The target was a putative restriction endonuclease domain-containing protein from Ktedonobacter sp.

Target sequence: MTLPDHSIIGNNIGRILGNLLQGRRCIVYNSDLYVELSDNYRVCPDATVSCDPRDRRSQDAIRYPCLVVEVLSPTTEARDRGKKSLHYRSCPTIQEYLLINADSPIIEVFRREKKGFWALYTLGRDDIIELPNLEIHFPVAEVYQNTSFEDE

Starting minibinder: MIKEQILELIKEVWENATIISATDDSKENEWSYRVDYNGEIIDVKVILKEDEDGLKDLHLIYKDPKTGKTITYIKPLPLKLN

Predicted starting complex, target first:
């Protein structure tokens, strides 16, 4: 059974990104659209951002995402942290991806660095999420608005 | 082999750092290092992770002395090229 907080978080992150990217070339997609990663691996992340005009003309999948967001649930967490994460790190266009916990107000930001590294930042309720590739930032607390964690 | 790749990763993260000490953890695929970077002592744990498909990466984990927060750097290791 999906927790109500999972649905609220997914809607919050889509709204936050949509508002911050308004007027830019970037489109925010929800979980209804496939993202095709390297090696023909397809996923449906909870949110995806692409700023590439080739994705606007695509008929079947996003192929050039720059940001991917997964809202973790107990039934999907191992796959999201395991095989999916490895594929996200291998996709050449993804510059950041987020794993958002639905059981606690903790967000993991994975950021591509130079020389093939990725940096992981583990953020709590009072932290600010920084996404420098998109030149946006927003509070962790805003992602958890209206959830059971809002006052925790 | 793997230790050489770990040392390369440490020096890529902290350019010109000096390894003060190294301790093999009793657990396989884990190592601990004490690193001197420009006079700052950093305790680093390195973990080799492998998924079910044989893809490997190194996780370099440390506490940022300026912020107190735990930071992890992840470097994929190319074992097979496809």
């Amino acid at each position: 059974m999906t927790l109500p907080d999972h649905s609220i978080i997914g809607n919050n992150i889509g709204r936050i990104l949509g508002n911050l990217l308004q007027g830019r070339r970037c489109i925010v997609y929800n979980s209804d659209l496939y993202v095709e990663l390297s090696d023909n691996y397809r996923v449906c992340p909870d949110a995806t951002v692409s700023c590439d005009p080739r994705d606007r003309r695509s008929q079947d999948a996003i192929r050039y995402p720059c940001l991917v967001v997964e809202v973790l649930s107990p039934t999907t967490e191992a796959r999201d942290r395991g095989k999916k994460s490895l594929h996200y790190r291998s996709c050449p266009t993804i510059q950041e991806y987020l794993l958002i916990n639905a059981d606690s107000p903790i967000i993991e930001v994975f950021r591509r660095e130079k020389k093939g590294f990725w940096a992981l930042y583990t953020l709590g309720r009072d932290d600010i999420i920084e996404l420098p590739n998109l030149e946006i930032h927003f509070p962790v607390a805003e992602v958890y608005q209206n959830t059971s964690f809002e006052d925790e | 082999m793997i230790k050489e790749q770990i040392l390369e990763l440490i020096k890529e993260v902290w350019e010109n750092a000096t390894i003060i000490s190294a301790t093999d953890d009793s657990k396989e695929n884990e190592w601990s290092y004490r690193v001197d970077y420009n006079g700052e002592i950093i305790d680093v744990k390195v973990i080799l992770k492998e998924d079910e498909d044989g893809l490997k990466d190194l996780h370099l984990i440390y506490k940022d002395p300026k912020t107190g927060k735990t930071i992890t750097y992840i470097k994929p290791l190319p074992l097979k090229l496809n």

All structures and binding outcomes here were predicted by computer, not measured.

## Mutant 1: E12→D + K69→Q

Binder E12, in the first helix, and K69, in the fifth strand, had no assignable contacts, because the starting design could not be placed reliably on the target. The mutant was predicted to gain affinity and became the incumbent. D12 formed a salt bridge with target K115, while Q69 grazed target Y121, T122 and L123. The shorter acid may have suited the lysine's position, although neither mutation was tested alone.

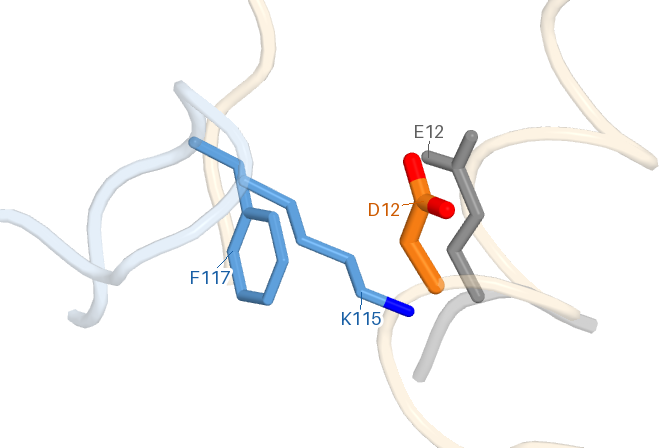
E12→D is shown with target K115 and F117, with the old side chain gray, the new one orange and target residues blue. Only one of the repeated predictions is pictured each time, with dashes for its possible hydrogen bonds; the description keeps to bonds found in a majority of the models.

## Mutant 2: L55→R + I74→V

Binder L55, in the fourth strand, brushed target L86, and I74, in the fifth, shared a backbone hydrogen bond with target W118. The predicted outcome relative to the incumbent was a loss. No reliable binding geometry emerged. Valine retains the same backbone groups, so a smaller hydrophobic surface or the added charge at 55 was a likelier cause.

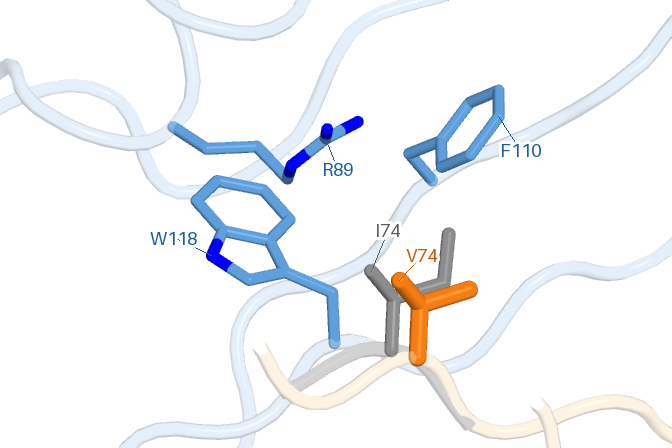
I74→V with target R89, F110 and W118.

## Mutant 3: Y73→W + I74→Y

Binder Y73 lay against target F117 and A119, next to the backbone bond from I74 to target W118. The mutant performed far worse than the incumbent in the prediction. Its placement became uncertain, possibly because the larger rings crowded the pairing of binder and target strands.

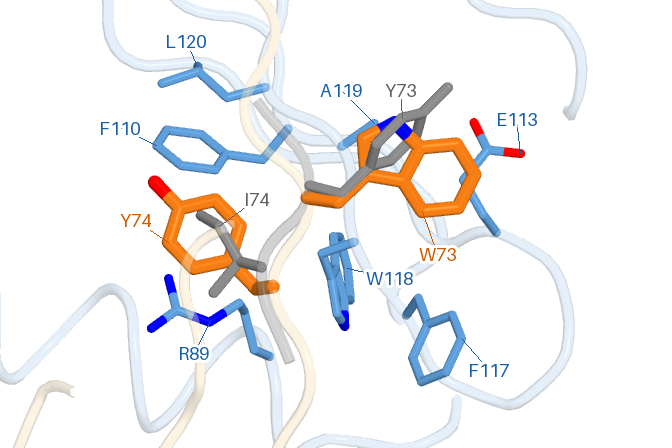
Y73→W + I74→Y with target residues including F110, F117, W118 and A119.

## Mutant 4: L9→Y + D12→S

In the binder's first helix, L9 contacted target F117 and D12 paired with target K115. The mutant was predicted to lose affinity. It had no well-defined bound position. Serine could not preserve the salt bridge, and tyrosine added bulk and a polar hydroxyl at a hydrophobic contact; either could have contributed.

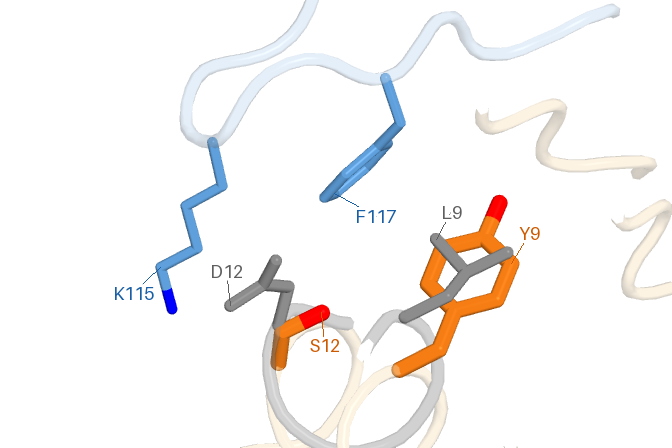
L9→Y + D12→S with target K115 and F117.

## Mutant 5: E30→I + Q69→K

Binder E30, in the second strand, made no lasting contact, and Q69 skimmed target Y121, T122 and L123. The computed binding outcome was essentially unchanged, and the incumbent was retained. I30 stayed off the interface. K69 formed a salt bridge with target D127, but binder I71 lost contact with target Y121, perhaps cancelling the benefit.

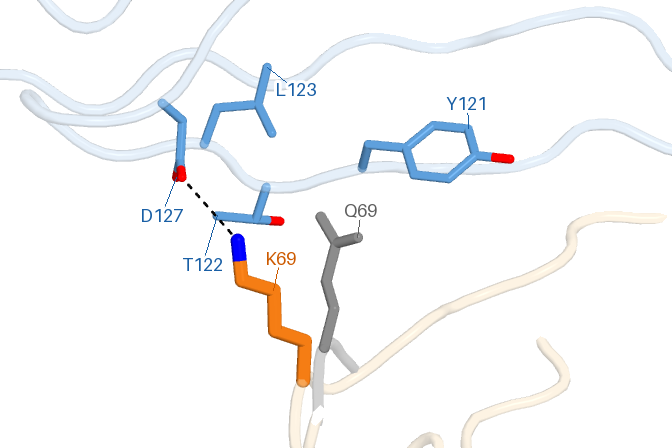
Q69→K with target Y121, T122, L123 and D127.

## Mutant 6: L55→K + I74→V

Binder L55 lightly touched target L86, and I74 was hydrogen-bonded to the backbone of target W118. Predicted binding was far poorer than the incumbent's. The complex could not be modelled reliably. As in mutant 2, valine at 74 came with a positive charge at 55, leaving their effects inseparable.

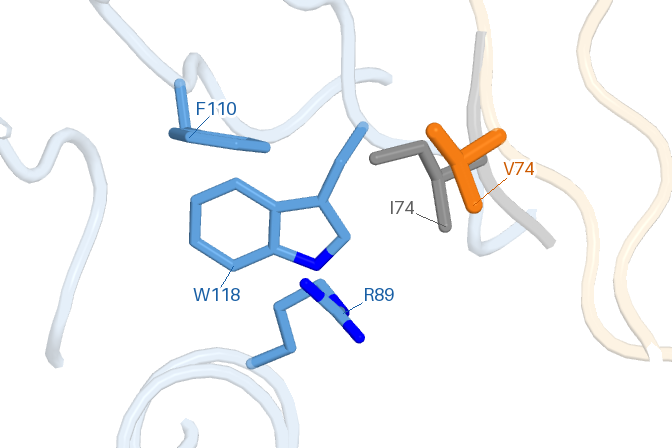
I74→V with target R89, F110 and W118.

## Mutant 7: L9→M + I74→L

Binder L9 rested on target F117, while I74 paired with the backbone of target W118. The mutant was expected to keep the incumbent's affinity and was not carried forward. M9 lost the F117 contact, but binder K75 picked it up. L74 kept the backbone bond and added contacts with target F110 and W118, suggesting that an aliphatic side chain of isoleucine's size fitted here.

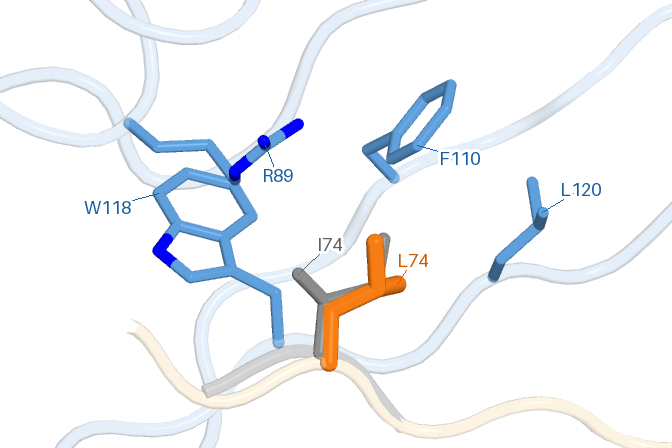
I74→L with target R89, F110, W118 and L120.

## Mutant 8: D12→E + I74→Y

Binder D12 supplied the salt bridge to target K115, and I74 the backbone bond to target W118. The predicted result was a large loss against the incumbent. No dependable bound structure was obtained. Tyrosine at 74 had also accompanied the loss in mutant 3, hinting at poor room for a ring, though the longer acid could have contributed.

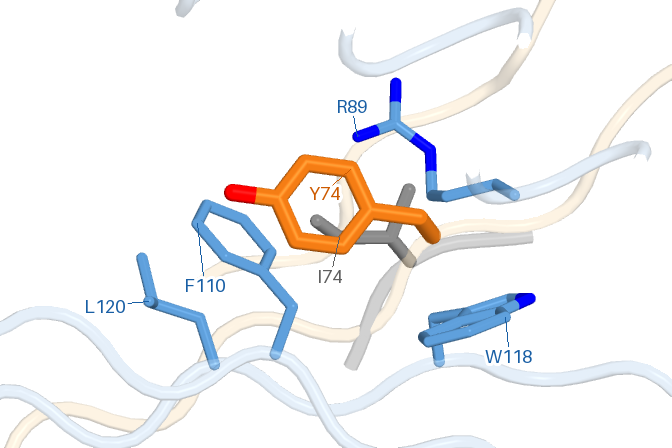
I74→Y with target R89, F110, W118 and L120.

## Mutant 9: E52→K + L55→F

Binder E52, in a loop, formed a salt bridge with target R79, and L55 sat at the edge of target L86. The mutant was modelled to perform on par with the incumbent, which stayed. Neither new residue made a persistent contact. Since charge reversal removed the bridge at no evident cost, that interaction was probably dispensable.

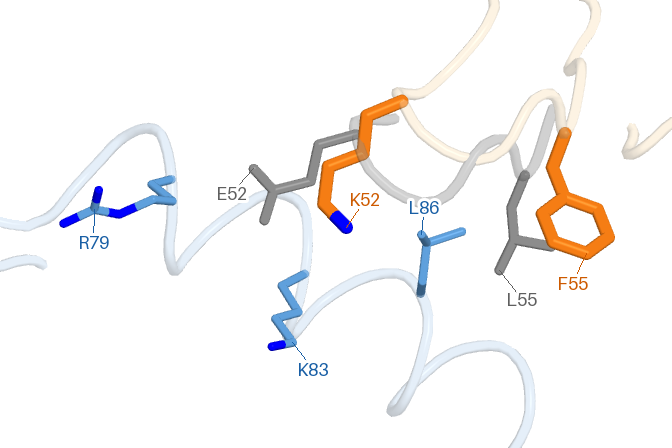
E52→K + L55→F with target R79, K83 and L86.

## Mutant 10: L55→I + I74→H

Binder L55 made glancing contact with target L86, and I74 bonded to the backbone of target W118. The mutant was predicted to lose much of the incumbent's affinity. Its position on the target was unresolved. With the change at 55 conservative, the polar ring at 74 was the stronger suspect.

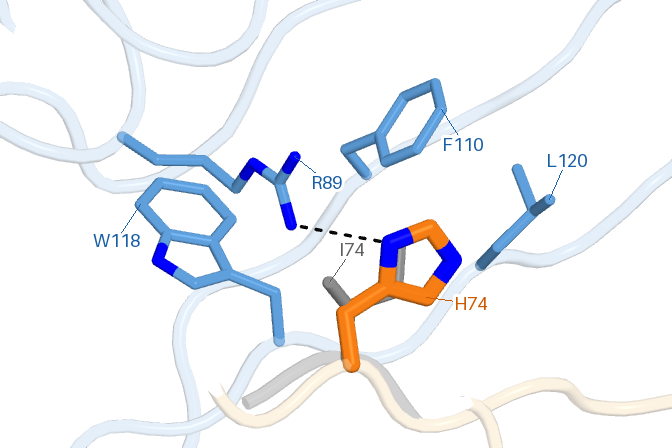
I74→H with target R89, F110, W118 and L120.

## Mutant 11: D12→E + D51→Y

Binder D12 was paired with target K115, whereas D51, in the third strand, had no consistent partner. Predicted binding came out level with the incumbent, which was kept. E12 gave up the salt bridge and lay against target F117, while Y51 reached target G82 and L86. The new contacts may have compensated for the lost charge pair.

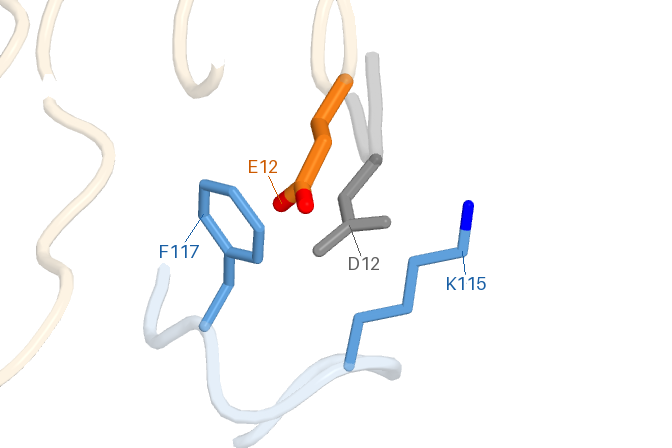
D12→E with target K115 and F117.

## Mutant 12: D12→E + Q69→N

Binder D12 engaged target K115, and Q69 lay loosely along target Y121, T122 and L123. In the prediction, the mutant bound less well than the incumbent. No clear binding mode remained. Glutamate may again have missed the lysine, this time without Y51 to compensate, but the shorter amide at 69 could also have mattered.

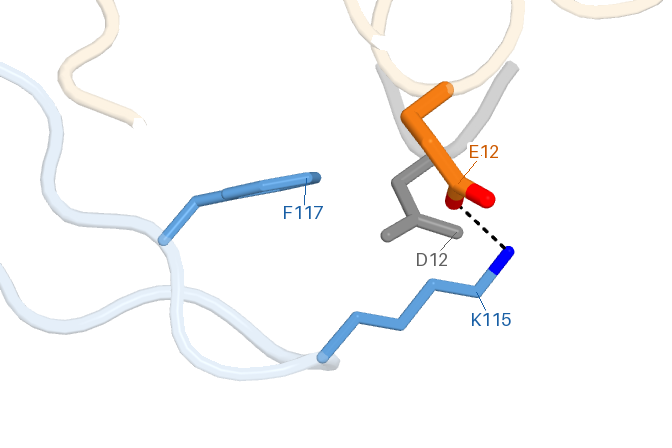
D12→E with target K115 and F117.

## Mutant 13: D51→E + K75→E

Binder D51 had no stable contact, and K75, in the fifth strand, just reached target F117. The mutant was expected to lose affinity. It could not be positioned with confidence. Charge reversal at 75 was the more drastic change, but the weak original contacts did not explain the loss.

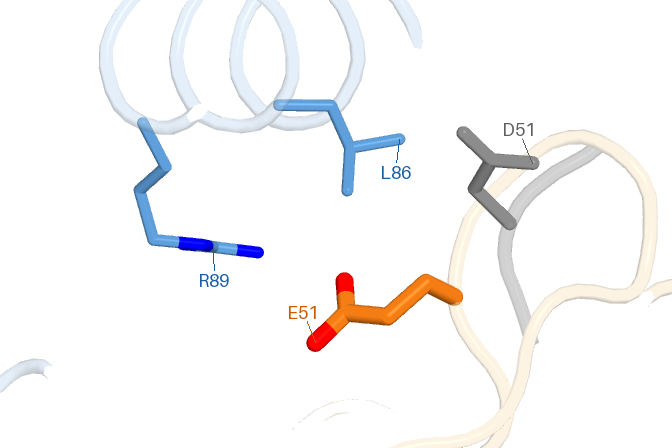
D51→E with target L86 and R89.

## Mutant 14: L60→I + Q69→K

Binder L60, in the fourth strand, made no sustained contact, and Q69 grazed target Y121, T122 and L123. The predicted outcome was a large gain, and this mutant became the incumbent. I60 brushed target F117, and K69 bridged to target D127. Binder K75 now rested on F117 and hydrogen-bonded to the backbone of target K115. Because K69 had brought no gain alongside I30, I60 may have helped seat the strands, as β-branched residues favor sheets.

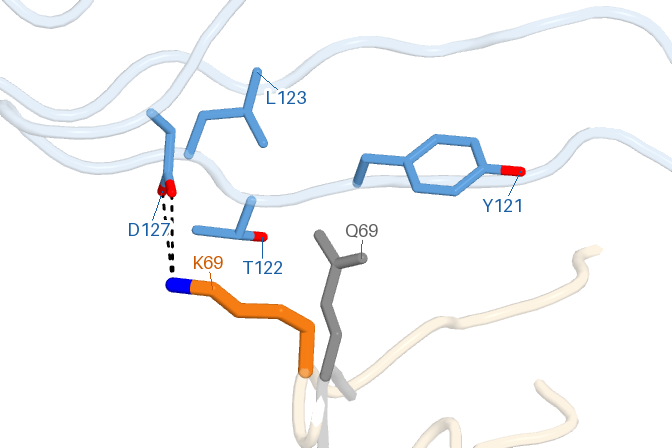
Q69→K with target Y121, T122, L123 and D127.

## Mutant 15: D53→Y + I60→W

Binder D53, in a loop, made slight contact with target K83, as did I60 with target F117. The mutant was computed to perform far worse than the incumbent. Y53 settled against K83, but W60 made no lasting contact and binder I71 separated from target Y121. The bulky tryptophan may have disturbed the binder's sheet.

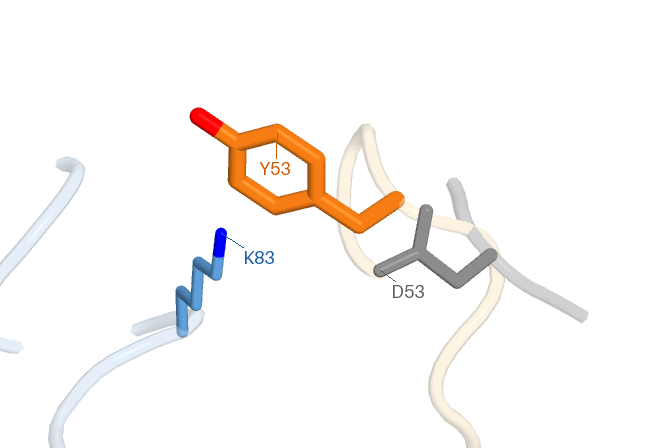
D53→Y with target K83.

## Mutant 16: D12→N + P76→V

Binder D12 contacted target K115 and F117, forming a salt bridge with the lysine, while P76, in the fifth strand, skimmed target G116. Predicted affinity fell sharply. N12 kept both neighbors but lacked the bridge, and V76 grazed target R89. The missing charge, the loss of proline's backbone constraint, or both could have been responsible.

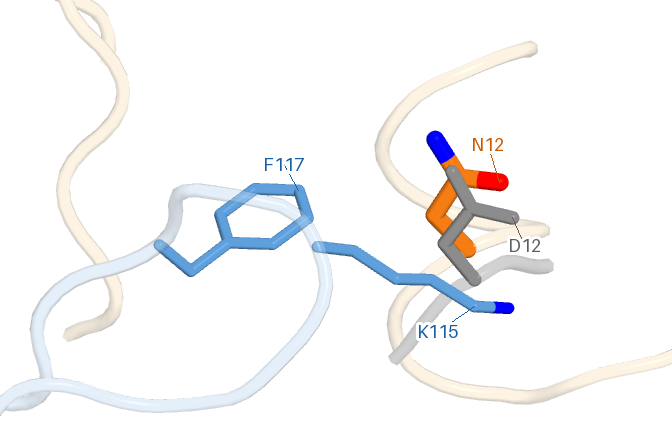
D12→N with target K115 and F117.

## Mutant 17: D12→T + L55→K

Binder D12 lay against target K115 and F117, and L55 brushed target L86. The computed outcome was a large loss of binding. T12 retained only F117, and K55 had no regular partner. New contacts from binder D51 to target L86 and from binder I74 to target R89 apparently could not offset removing an acid and adding a base opposite a lysine- and arginine-rich surface.

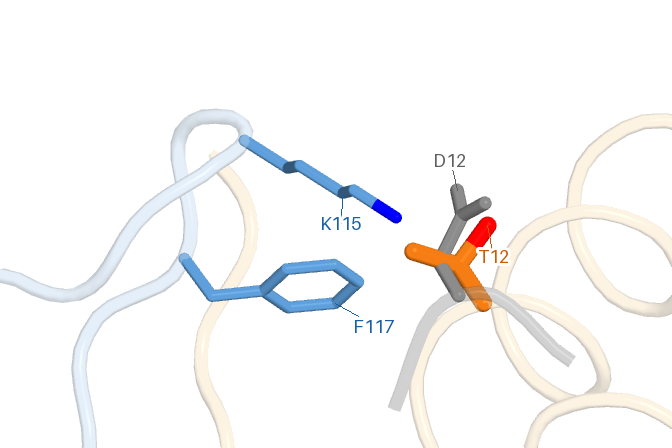
D12→T with target K115 and F117.

## Mutant 18: L9→F + T72→I

Binder L9 contacted target F117, and T72, in the fifth strand, lay against target L120 and shared a backbone hydrogen bond with it. The mutant was predicted to outperform the incumbent and replaced it. F9 and I72 preserved these interactions, plausibly improving them through aromatic contact and a better hydrophobic match, respectively. The gain came although binder D12 lost its salt bridge, and binder K75 its hydrogen bond, to target K115.

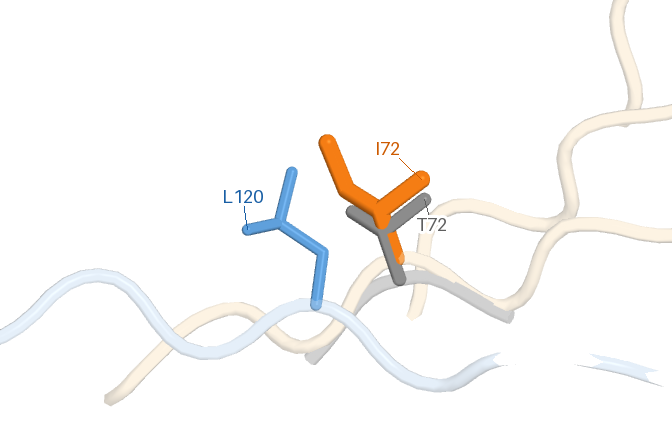
T72→I with target L120.

## Final design and target preferences

Mutant 18 was the best design, with a confidently modelled interface and far better predicted binding than the start. It carried L9→F, E12→D, L60→I and T72→I, with K69 restored.

Final sequence: MIKEQILEFIKDVWENATIISATDDSKENEWSYRVDYNGEIIDVKVILKEDEDGLKDLHIIYKDPKTGKTIIYIKPLPLKLN

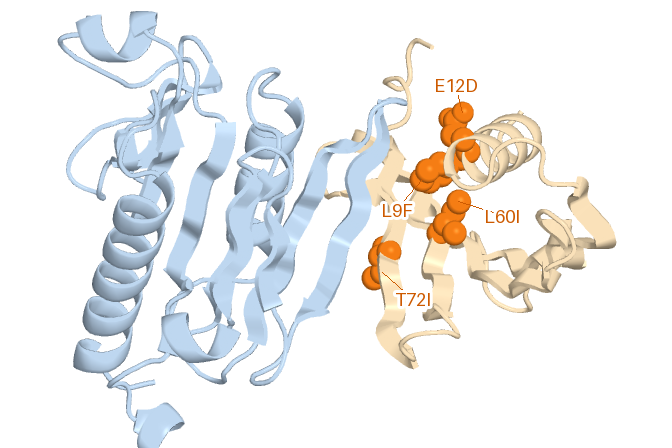
The final complex, with the target pale blue, the binder pale orange and side chains that differ from the start as orange spheres.

The predictions favored a binder strand paired with the target's, through backbone bonds from binder I72 and I74 to target L120 and W118. Mostly hydrophobic side chains surrounded this pairing: binder I71 on target Y121, I72 on L120, Y73 on F117 and A119, and I74 on F110. Target F117 was the hub, also contacted by binder F9, D12, V13 and K75. Salt bridges from binder E52, D57 and K69 to target R79, R89 and D127 flanked this core, though the first appeared expendable.

Because mutations came in pairs, individual preferences remained inferences. The predictions favored phenylalanine at binder position 9, isoleucine at 60 and 72, isoleucine or leucine at 74, and aspartate at 12, even though its salt bridge did not persist. They disfavored mutants with valine or a ring at 74, tryptophan at 60 or 73, a neutral residue at 12, a positive charge at 55, or glutamate at 75.